The target is a cyclic nucleotide-binding domain-containing protein from Desulfovibrionales, possibly a single domain of it.

Target sequence: MREIPFDLSDKDILERLKNVPAFDNLPESHIRAVMKAASVCRYEAGETLINQGDCDNRVFFLIFGKLSILVADKQVGQLQRLGDVFGEMGIIDGSPRSATIKADRASLVISLDDTAIGSLGETSKIFVQAVMYRVFAEVLAIRLREANQKITSLQNELDKLKK

Starting nanobody (VHH): QVQLQESGGGLVQAGGSLRLSCAASGTTFSPNPTGWYRQAPGKERELVASILIRSFTEYADSVKGRFTISRDNAKNTVYLQMNSLKPEDTAVYYCAVQDLSSRDFDDGLAYWGQGTQVTVSS

Predicted structure:
């Protein structure tokens, strides 16, 4: 992993951030406030971002790249869309990491943690928390729908076997 | 209408250099993922180099240290500087840009140029 220096006066970086779905309705000033608490990190192909079972309060936003989701060393999914979020449960309820996240190619992520958020002024902290919890709700809703679809599919296959 | 126009290809001796250029109209390279791809006869198209931002570039292992991607946002142009060319670099080179409307980095919604031939003689 390598932390990349970034400058919000760089039009390329700011325009990329404005296209992250979690940020698409935020004024530029709110995006700048979030990014004061953030680190921008590069991961090479094969590098691990999160180990299953770790206690870790970092939340991540995928800016570019492709990541595998592994549970007990088995790939169960991928993250490959602009603004995909992972690691949120550590902030929500302090849970140990439920999966390992590994880079399939050179990937760029935004990393936020409790310590960095806690160091913001009170108004900026409220904005960052509001953005994060809105994004977490959206991600969890999508995951719940996908899980329900998987349950239905598995139930149908089980019903075929009982005949 | 999005149009990408490559230039700078040609015939060069092994060990030589070429600089490819790609100008865009109807879209912008920044802040879109932008890259150079190549396709040799009988092979699949492969990524050569990509740029998201100045501090985030990616290169195929076979070209690291020899090729450099850069982007001039004011001219809406992307470049590939190719040094120490080898016969294995012979291919049609394409520039590409991924539309901001695409959320999936692996989806096939990228806009492509028509390609420029690079031939490296031994």
């Amino acid at each position: 992993m390598r932390e990349i220096p970034f400058d919000l006066s760089d039009k390329d970086i700011l325009e990329r951030l404005k296209n992250v779905p979690a940020f698409d309705n935020l004024p530029e000033s709110h995006i700048r406030a979030v990014m004061k608490a953030a680190s921008v990190c590069r991961y090479e192909a094969g590098e691990t971002l999160i180990n299953q079972g770790d206690c870790d309060n970092r939340v991540f936003f995928l800016i570019f790249g492709k990541l595998s989701i592994l549970v007990a060393d088995k790939q169960v999914g991928q993250l490959q869309r602009l603004g995909d979020v992972f690691g949120e449960m550590g902030i929500i309820d302090g849970s140990p990491r439920s999966a390992t996240i590994k880079a399939d190619r050179a990937s760029l992520v935004i990393s936020l943690d409790d310590t960095a958020i806690g160091s913001l002024g009170e108004t900026s902290k409220i904005f960052v928390q509001a953005v994060m919890y809105r994004v977490f709700a959206e991600v969890l809703a999508i995951r719940l729908r996908e899980a329900n679809q998987k349950i239905t599919s598995l139930q149908n296959e089980l019903d075929k076997l009982k005949k | 209408q999005v149009q990408l126009q490559e230039s700078g290809g040609g015939l060069v001796q092994a060990g030589g250099s070429l600089r490819l250029s790609c100008a865009a109209s109807g879209t912008t390279f920044s802040p879109n993922p932008t890259g150079w791809y190549r396709q040799a006869p009988g092979k699949e198209r492969e990524l050569v180099a990509s740029i998201l931002i100045r501090s985030f570039t990616e290169y195929a292992d076979s070209v690291k240290g020899r090729f450099t991607i850069s982007r001039d946002n004011a001219k809406n142009t992307v470049y590939l500087q190719m040094n120490s060319l080898k016969p294995e670099d012979t291919a049609v080179y394409y520039c590409a840009v991924q539309d901001l409307s695409s959320r999936d980095f692996d989806d096939g919604l990228a806009y492509w140029g028509q390609g420029t031939q690079v031939t490296v003689s031994s």

Numbering is sequential along each chain, with no antibody scheme applied. The target's site centred on a hydrophobic strand surface around Phe64 and Leu108. It was bordered by a helix carrying Asp12, Ile13 and Arg16, a loop from Gln80 to Leu82, and the basic residues Arg42 and Arg105.

All structures, and every verdict on binding, were computed rather than measured. Each candidate was made from the best design so far, the baseline, and compared with it.

## Candidate 1: positions 55 and 106

Ser55 to Asn in CDR2 and Asp106 to Val in CDR3 made predicted binding far weaker. Ser55 had only grazed the target's Ile4 and Pro5, and Asp106 its Gln80. The variant could not be placed reliably, and such faint contacts did not explain the loss.

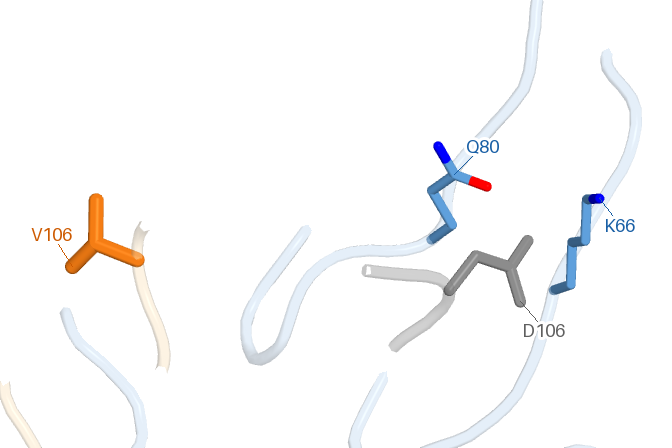
Asp106 to Val, overlaid on the baseline pose, with the old side chain gray, the new one orange, and target Lys66 and Gln80 blue. Each close-up shows one of several predicted models, with close polar atoms joined by dashes; the discussion ignores those that don't recur across predictions.

## Candidate 2: positions 33 and 53

Pro33 to Arg in CDR1 and Ile53 to Phe in CDR2 came out ahead in the prediction and entered the baseline. Phe53 kept the contacts with target Asp12 and Ile13 and added Arg16, Ile63 and Leu108, suggesting that the ring better filled the space between helix and strands. Arg33, like the proline, lay against target Phe64, but brought a positive charge near target Arg105. The binder's Leu100 engaged target Arg16, while its Pro31 and Asn73 lost contacts with the helix.

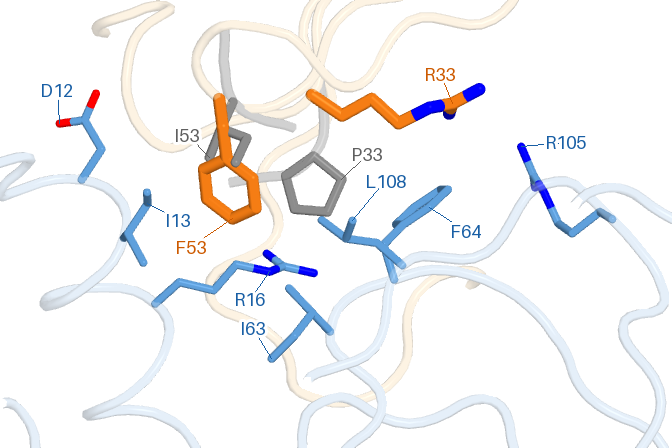
Ile53 to Phe and Pro33 to Arg, with target Ile13, Arg16, Phe64 and Arg105.

## Candidate 3: positions 30 and 100

Ser30 to Tyr in CDR1 and Leu100 to Tyr in CDR3 were predicted to diminish binding. Both positions kept their hydrogen bonds, to target Asp12 and Arg16 respectively. However, Tyr100 lacked the leucine's contact with target Phe64, and the binder's Glu58 left target Ala106. The lost packing may have outweighed Tyr30's added contact with Asp12.

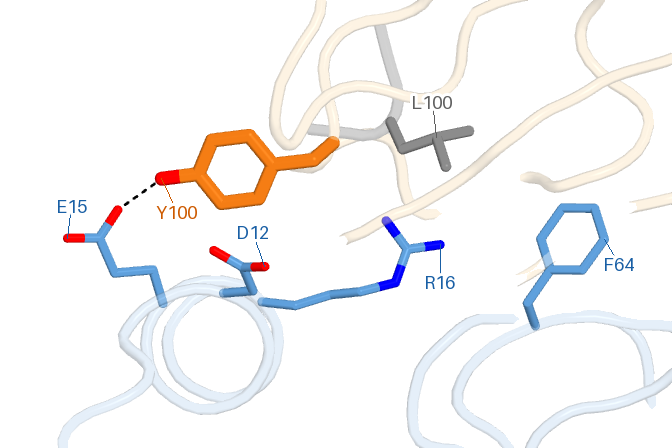
Leu100 to Tyr, with target Arg16 and Phe64.

## Candidate 4: positions 105 and 106

Phe105 to Ile and Asp106 to Asn, both in CDR3, were predicted to be harmless but no improvement, so the baseline stood. The smaller Ile105 gave up target Ile63 and Gly65 while retaining Leu62, Phe64 and the Gln80 to Leu82 loop. Hydrogen bonds to the target's backbone, from Ile105 to Gln80 and Asn106 to Gly65, may have compensated.

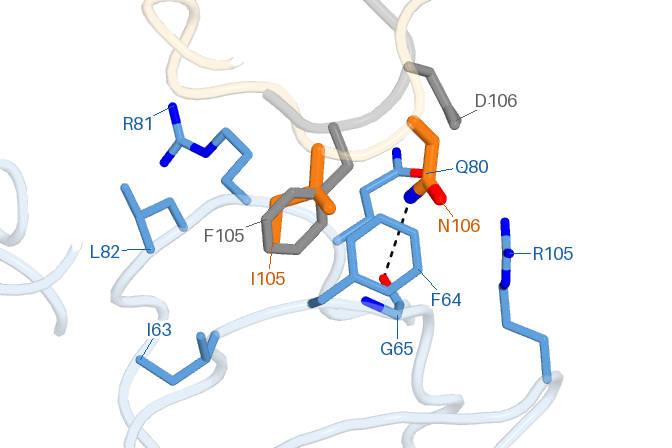
Phe105 to Ile and Asp106 to Asn, with target Phe64, Gly65 and Gln80.

## Candidate 5: positions 103 and 105

With Arg103 to Gly and Phe105 to Trp in CDR3, the nanobody was predicted to bind far worse. Arg103 had formed a salt bridge with target Asp84 and hydrogen bonds with the backbone of target Leu82. No dependable complex emerged, but glycine cannot make that bridge, and tryptophan may have been too bulky for the phenylalanine's niche.

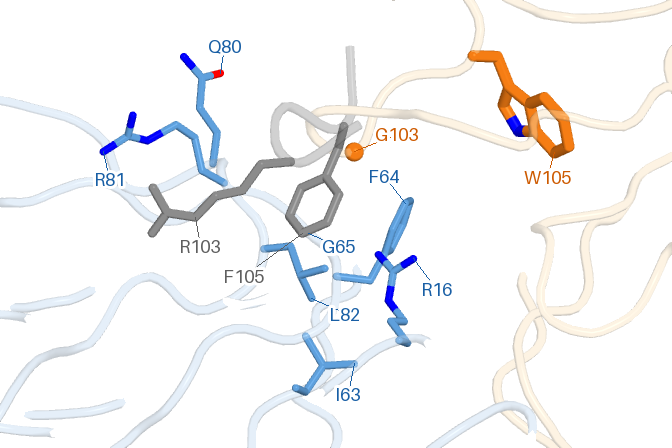
Phe105 to Trp and Arg103 to Gly, overlaid on the baseline pose, with target Phe64, Arg81 and Leu82.

## Candidate 6: positions 56 and 105

Phe56 to Leu in CDR2 and Phe105 to Leu came out far behind in the prediction, with no convincing placement. Phe56 had covered target Arg42, Phe64 and Ala106 through Leu108, and Phe105 also met Phe64. Leucine is hydrophobic too, but probably could not replace both broad, flat rings at once.

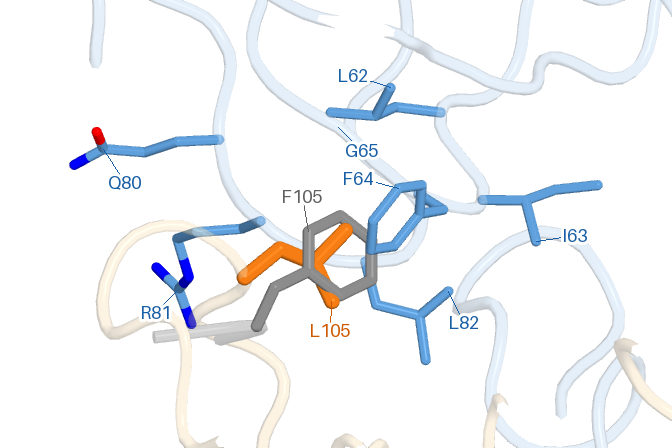
Phe105 to Leu, with target Leu62, Phe64 and Leu82.

## Candidate 7: positions 56 and 58

Pairing Phe56 to Leu with Glu58 to Gly, also in CDR2, was predicted to be very harmful and left the binding mode uncertain. Glu58 had formed a salt bridge with target Arg105 and rested against target Ala106. Removing both ring and charge plausibly undermined this stretch of the interface.

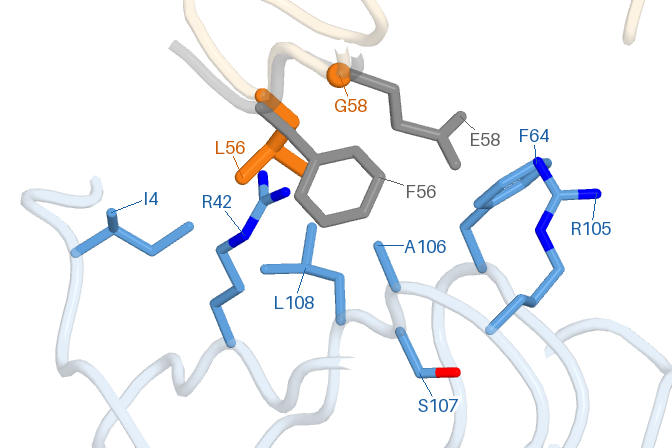
Phe56 to Leu and Glu58 to Gly, overlaid on the baseline pose, with target Arg42, Phe64 and Arg105.

## Candidate 8: positions 28 and 106

Thr28 to Asp in CDR1 and Asp106 to Asn were predicted to boost binding, and both were kept. Position 28 made no lasting contact before or after. Asn106 hydrogen-bonded to target Gln80, which the aspartate had only brushed, and the binder's Phe105 gained a backbone hydrogen bond to the same residue. The neutral amide may have helped seat CDR3, though its effect was not isolated.

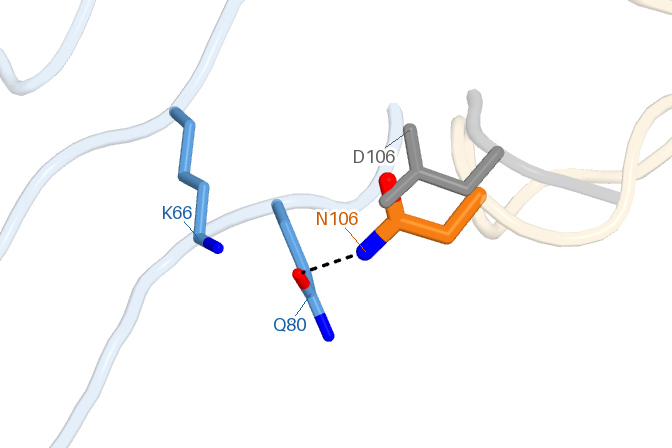
Asp106 to Asn, with target Lys66 and Gln80.

## Candidate 9: positions 53 and 55

Phe53 to Gly and Ser55 to Ala left predicted binding much weaker. The ring's contacts across helix and strands shrank to a glancing touch on target Asp12, while position 55 stayed marginal beside target Ile4. Loss of the ring was the likelier cause.

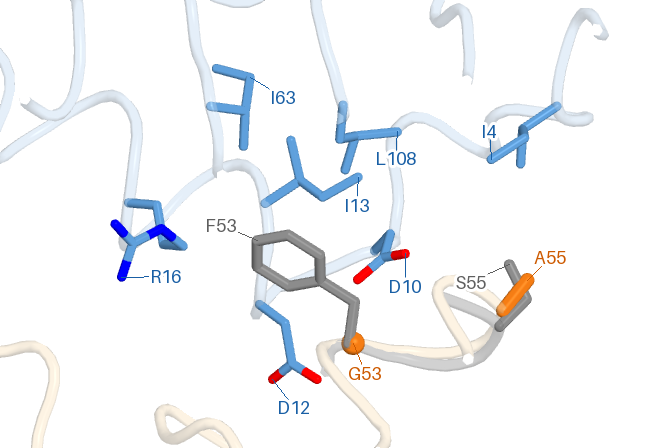
Phe53 to Gly and Ser55 to Ala, with target Ile4, Asp12, Ile13 and Leu108.

## Candidate 10: positions 54 and 110

Arg54 to Pro in CDR2 and Ala110 to Phe in CDR3 were predicted to be helpful and were carried forward. Arg54 had skimmed target Asp7 and Asp10, Pro54 skimmed only Asp10, and position 110 had no persistent partner. The benefit may have been indirect, perhaps through a stiffer CDR2. The binder's Phe53 traded target Ile63 for Phe6, and its Asn73 recovered a hydrogen bond to target Asp12.

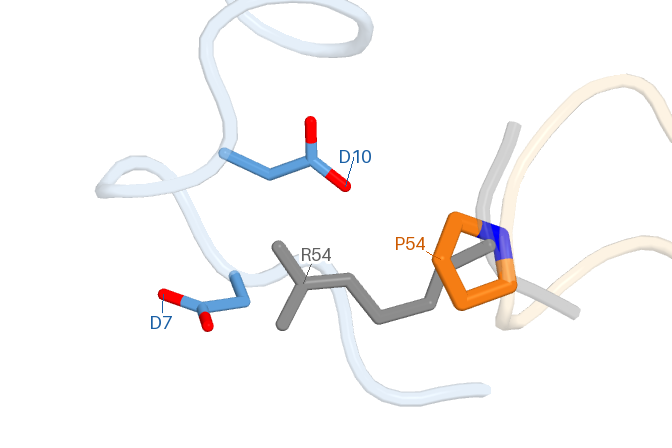
Arg54 to Pro, with target Asp7 and Asp10.

## Candidate 11: positions 58 and 103

Glu58 to Trp and Arg103 to Lys fell far behind in the prediction and gave no trustworthy complex. Tryptophan cannot form the salt bridge to target Arg105. Lysine keeps arginine's charge, but may not reach both target Asp84 and the Leu82 backbone as a branched guanidinium group can.

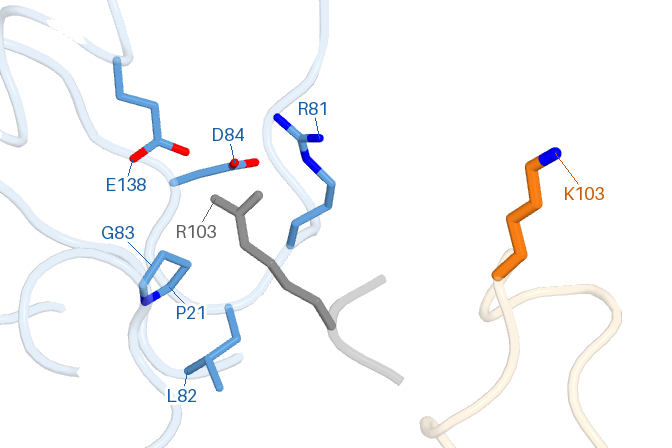
Arg103 to Lys, overlaid on the baseline pose, with target Pro21, Leu82 and Asp84.

## Candidate 12: positions 31 and 108

After Pro31 to Gly in CDR1 and Gly108 to Asn in CDR3, predicted binding was stronger, and this became the baseline. Pro31 had hardly reached target Arg16, whereas Gly31 made a backbone hydrogen bond to target Asp12, plausibly because glycine has the amide hydrogen and flexibility that proline lacks. Binder position 108 made no stable contact either way. Elsewhere, the binder's Ser55, Phe56 and Gln98 gained packing against target Pro5, Ile4 and Phe64 respectively, while its Phe105 lost target Ile63.

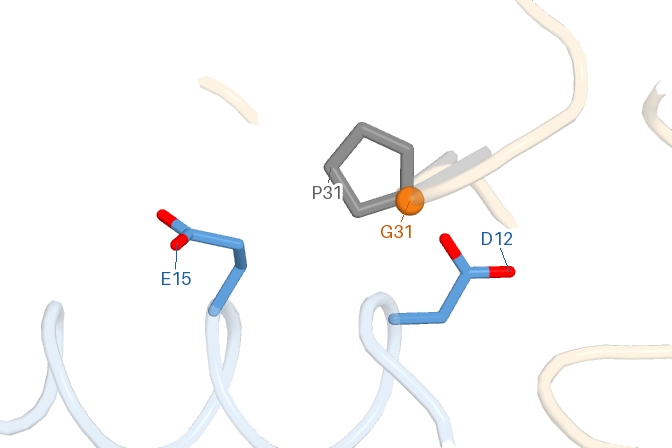
Pro31 to Gly, with target Asp12 and Glu15.

## Candidate 13: positions 30 and 58

Ser30 to Asp and Glu58 to Gln were predicted to diminish binding sharply, leaving the pose unresolved. Ser30 had hydrogen-bonded to target Asp12, which would probably repel an aspartate. Glutamine preserves glutamate's shape but lacks the charge that paired with target Arg105.

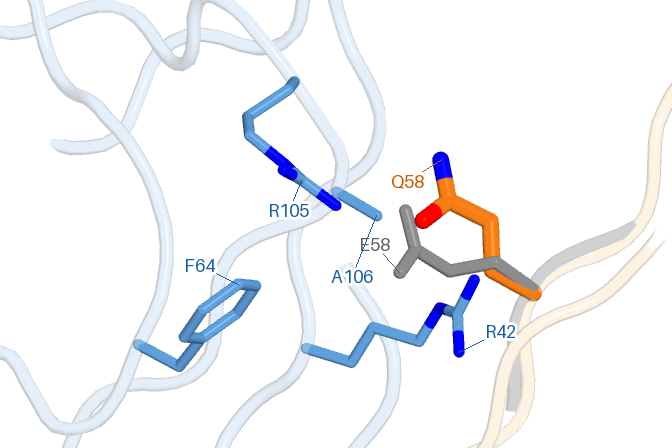
Glu58 to Gln, overlaid on the baseline pose, with target Arg105 and Ala106.

## Candidate 14: positions 56 and 103

The variant with Phe56 to Leu and Arg103 to Gln was predicted to bind much worse and could not be positioned with certainty. It lacked both the ring over target Phe64 and the charge facing target Asp84. Either loss could have been responsible.

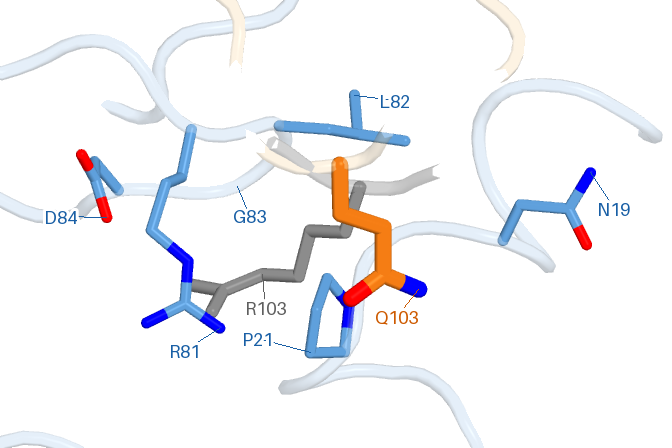
Arg103 to Gln, with target Pro21, Leu82 and Asp84.

## Candidate 15: positions 56 and 100

Phe56 to Ile and Leu100 to Ile were predicted to be strongly harmful, with no reliable pose. Both original side chains had touched target Phe64, and Leu100 also met target Arg16. Since isoleucine is also hydrophobic, size and branching probably mattered here.

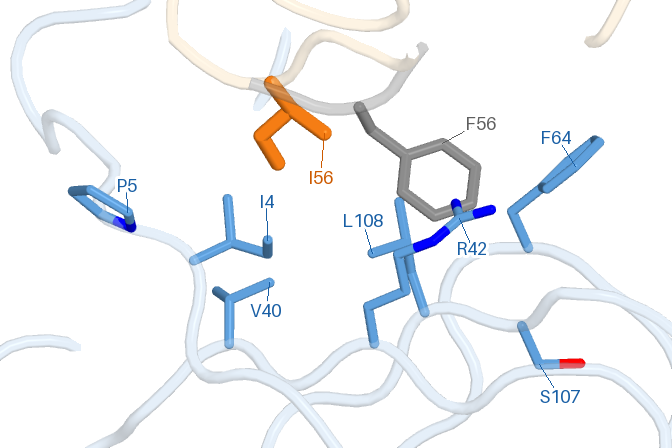
Phe56 to Ile, with target Ile4, Arg42, Phe64 and Leu108.

## Candidate 16: positions 30 and 55

Ser30 to Arg and Ser55 to Phe came out about level in the prediction and were not adopted. Phe55 exchanged the serine's hydrogen bond to the target's Pro5 backbone for packing against Ile4, Leu8, Ser9, Asp12 and Ile13. Arg30 sat near the like-charged target Lys11, binder positions 30 and 31 lost their hydrogen bonds to Asp12, and the binder's Phe53 and Phe56 shed some packing. Gains and losses may have cancelled.

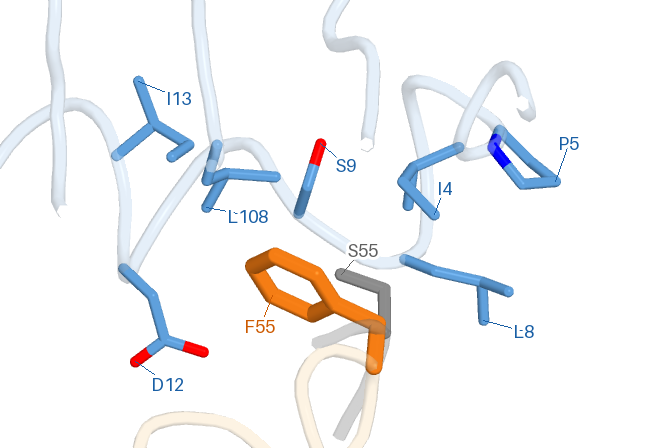
Ser55 to Phe, with target Ile4, Leu8 and Ile13.

## The resulting design

Candidate 12 was the overall best and was predicted to bind far better than the start. It carried Thr28 to Asp, Pro31 to Gly, Pro33 to Arg, Ile53 to Phe, Arg54 to Pro, Asp106 to Asn, Gly108 to Asn and Ala110 to Phe.

Final sequence: QVQLQESGGGLVQAGGSLRLSCAASGTDFSGNRTGWYRQAPGKERELVASILFPSFTEYADSVKGRFTISRDNAKNTVYLQMNSLKPEDTAVYYCAVQDLSSRDFNDNLFYWGQGTQVTVSS

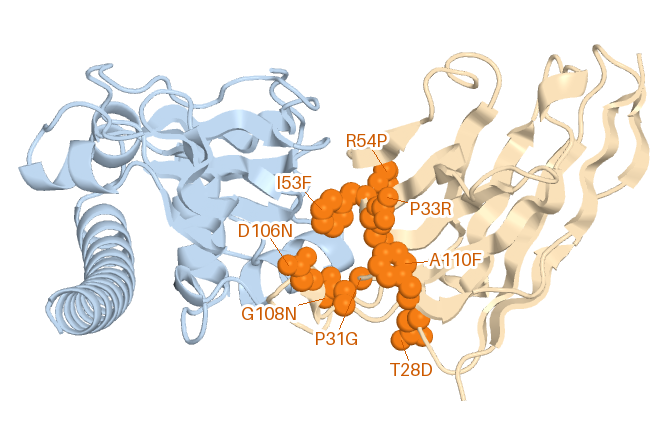
The final complex, with the target pale blue, the binder pale orange, and side chains that differ from the start as orange spheres.

Because substitutions came in pairs, preferences at single positions remain inferences. The predictions favored phenylalanines at binder positions 53, 56 and 105, the first against the target's helix and the others around its Phe64, alongside the binder's Leu100. Isoleucine at 105 was tolerated together with Asn106.

Around that core, they favored matched polar partners: Glu58 for target Arg105, Arg103 for target Asp84 and the Leu82 backbone, Asn106 for target Gln80, and Ser30 and Gly31 for target Asp12. They argued against shrinking the side chains at binder positions 53 and 56, removing the charge at 58, or replacing Leu100 or Arg103, even with close chemical relatives.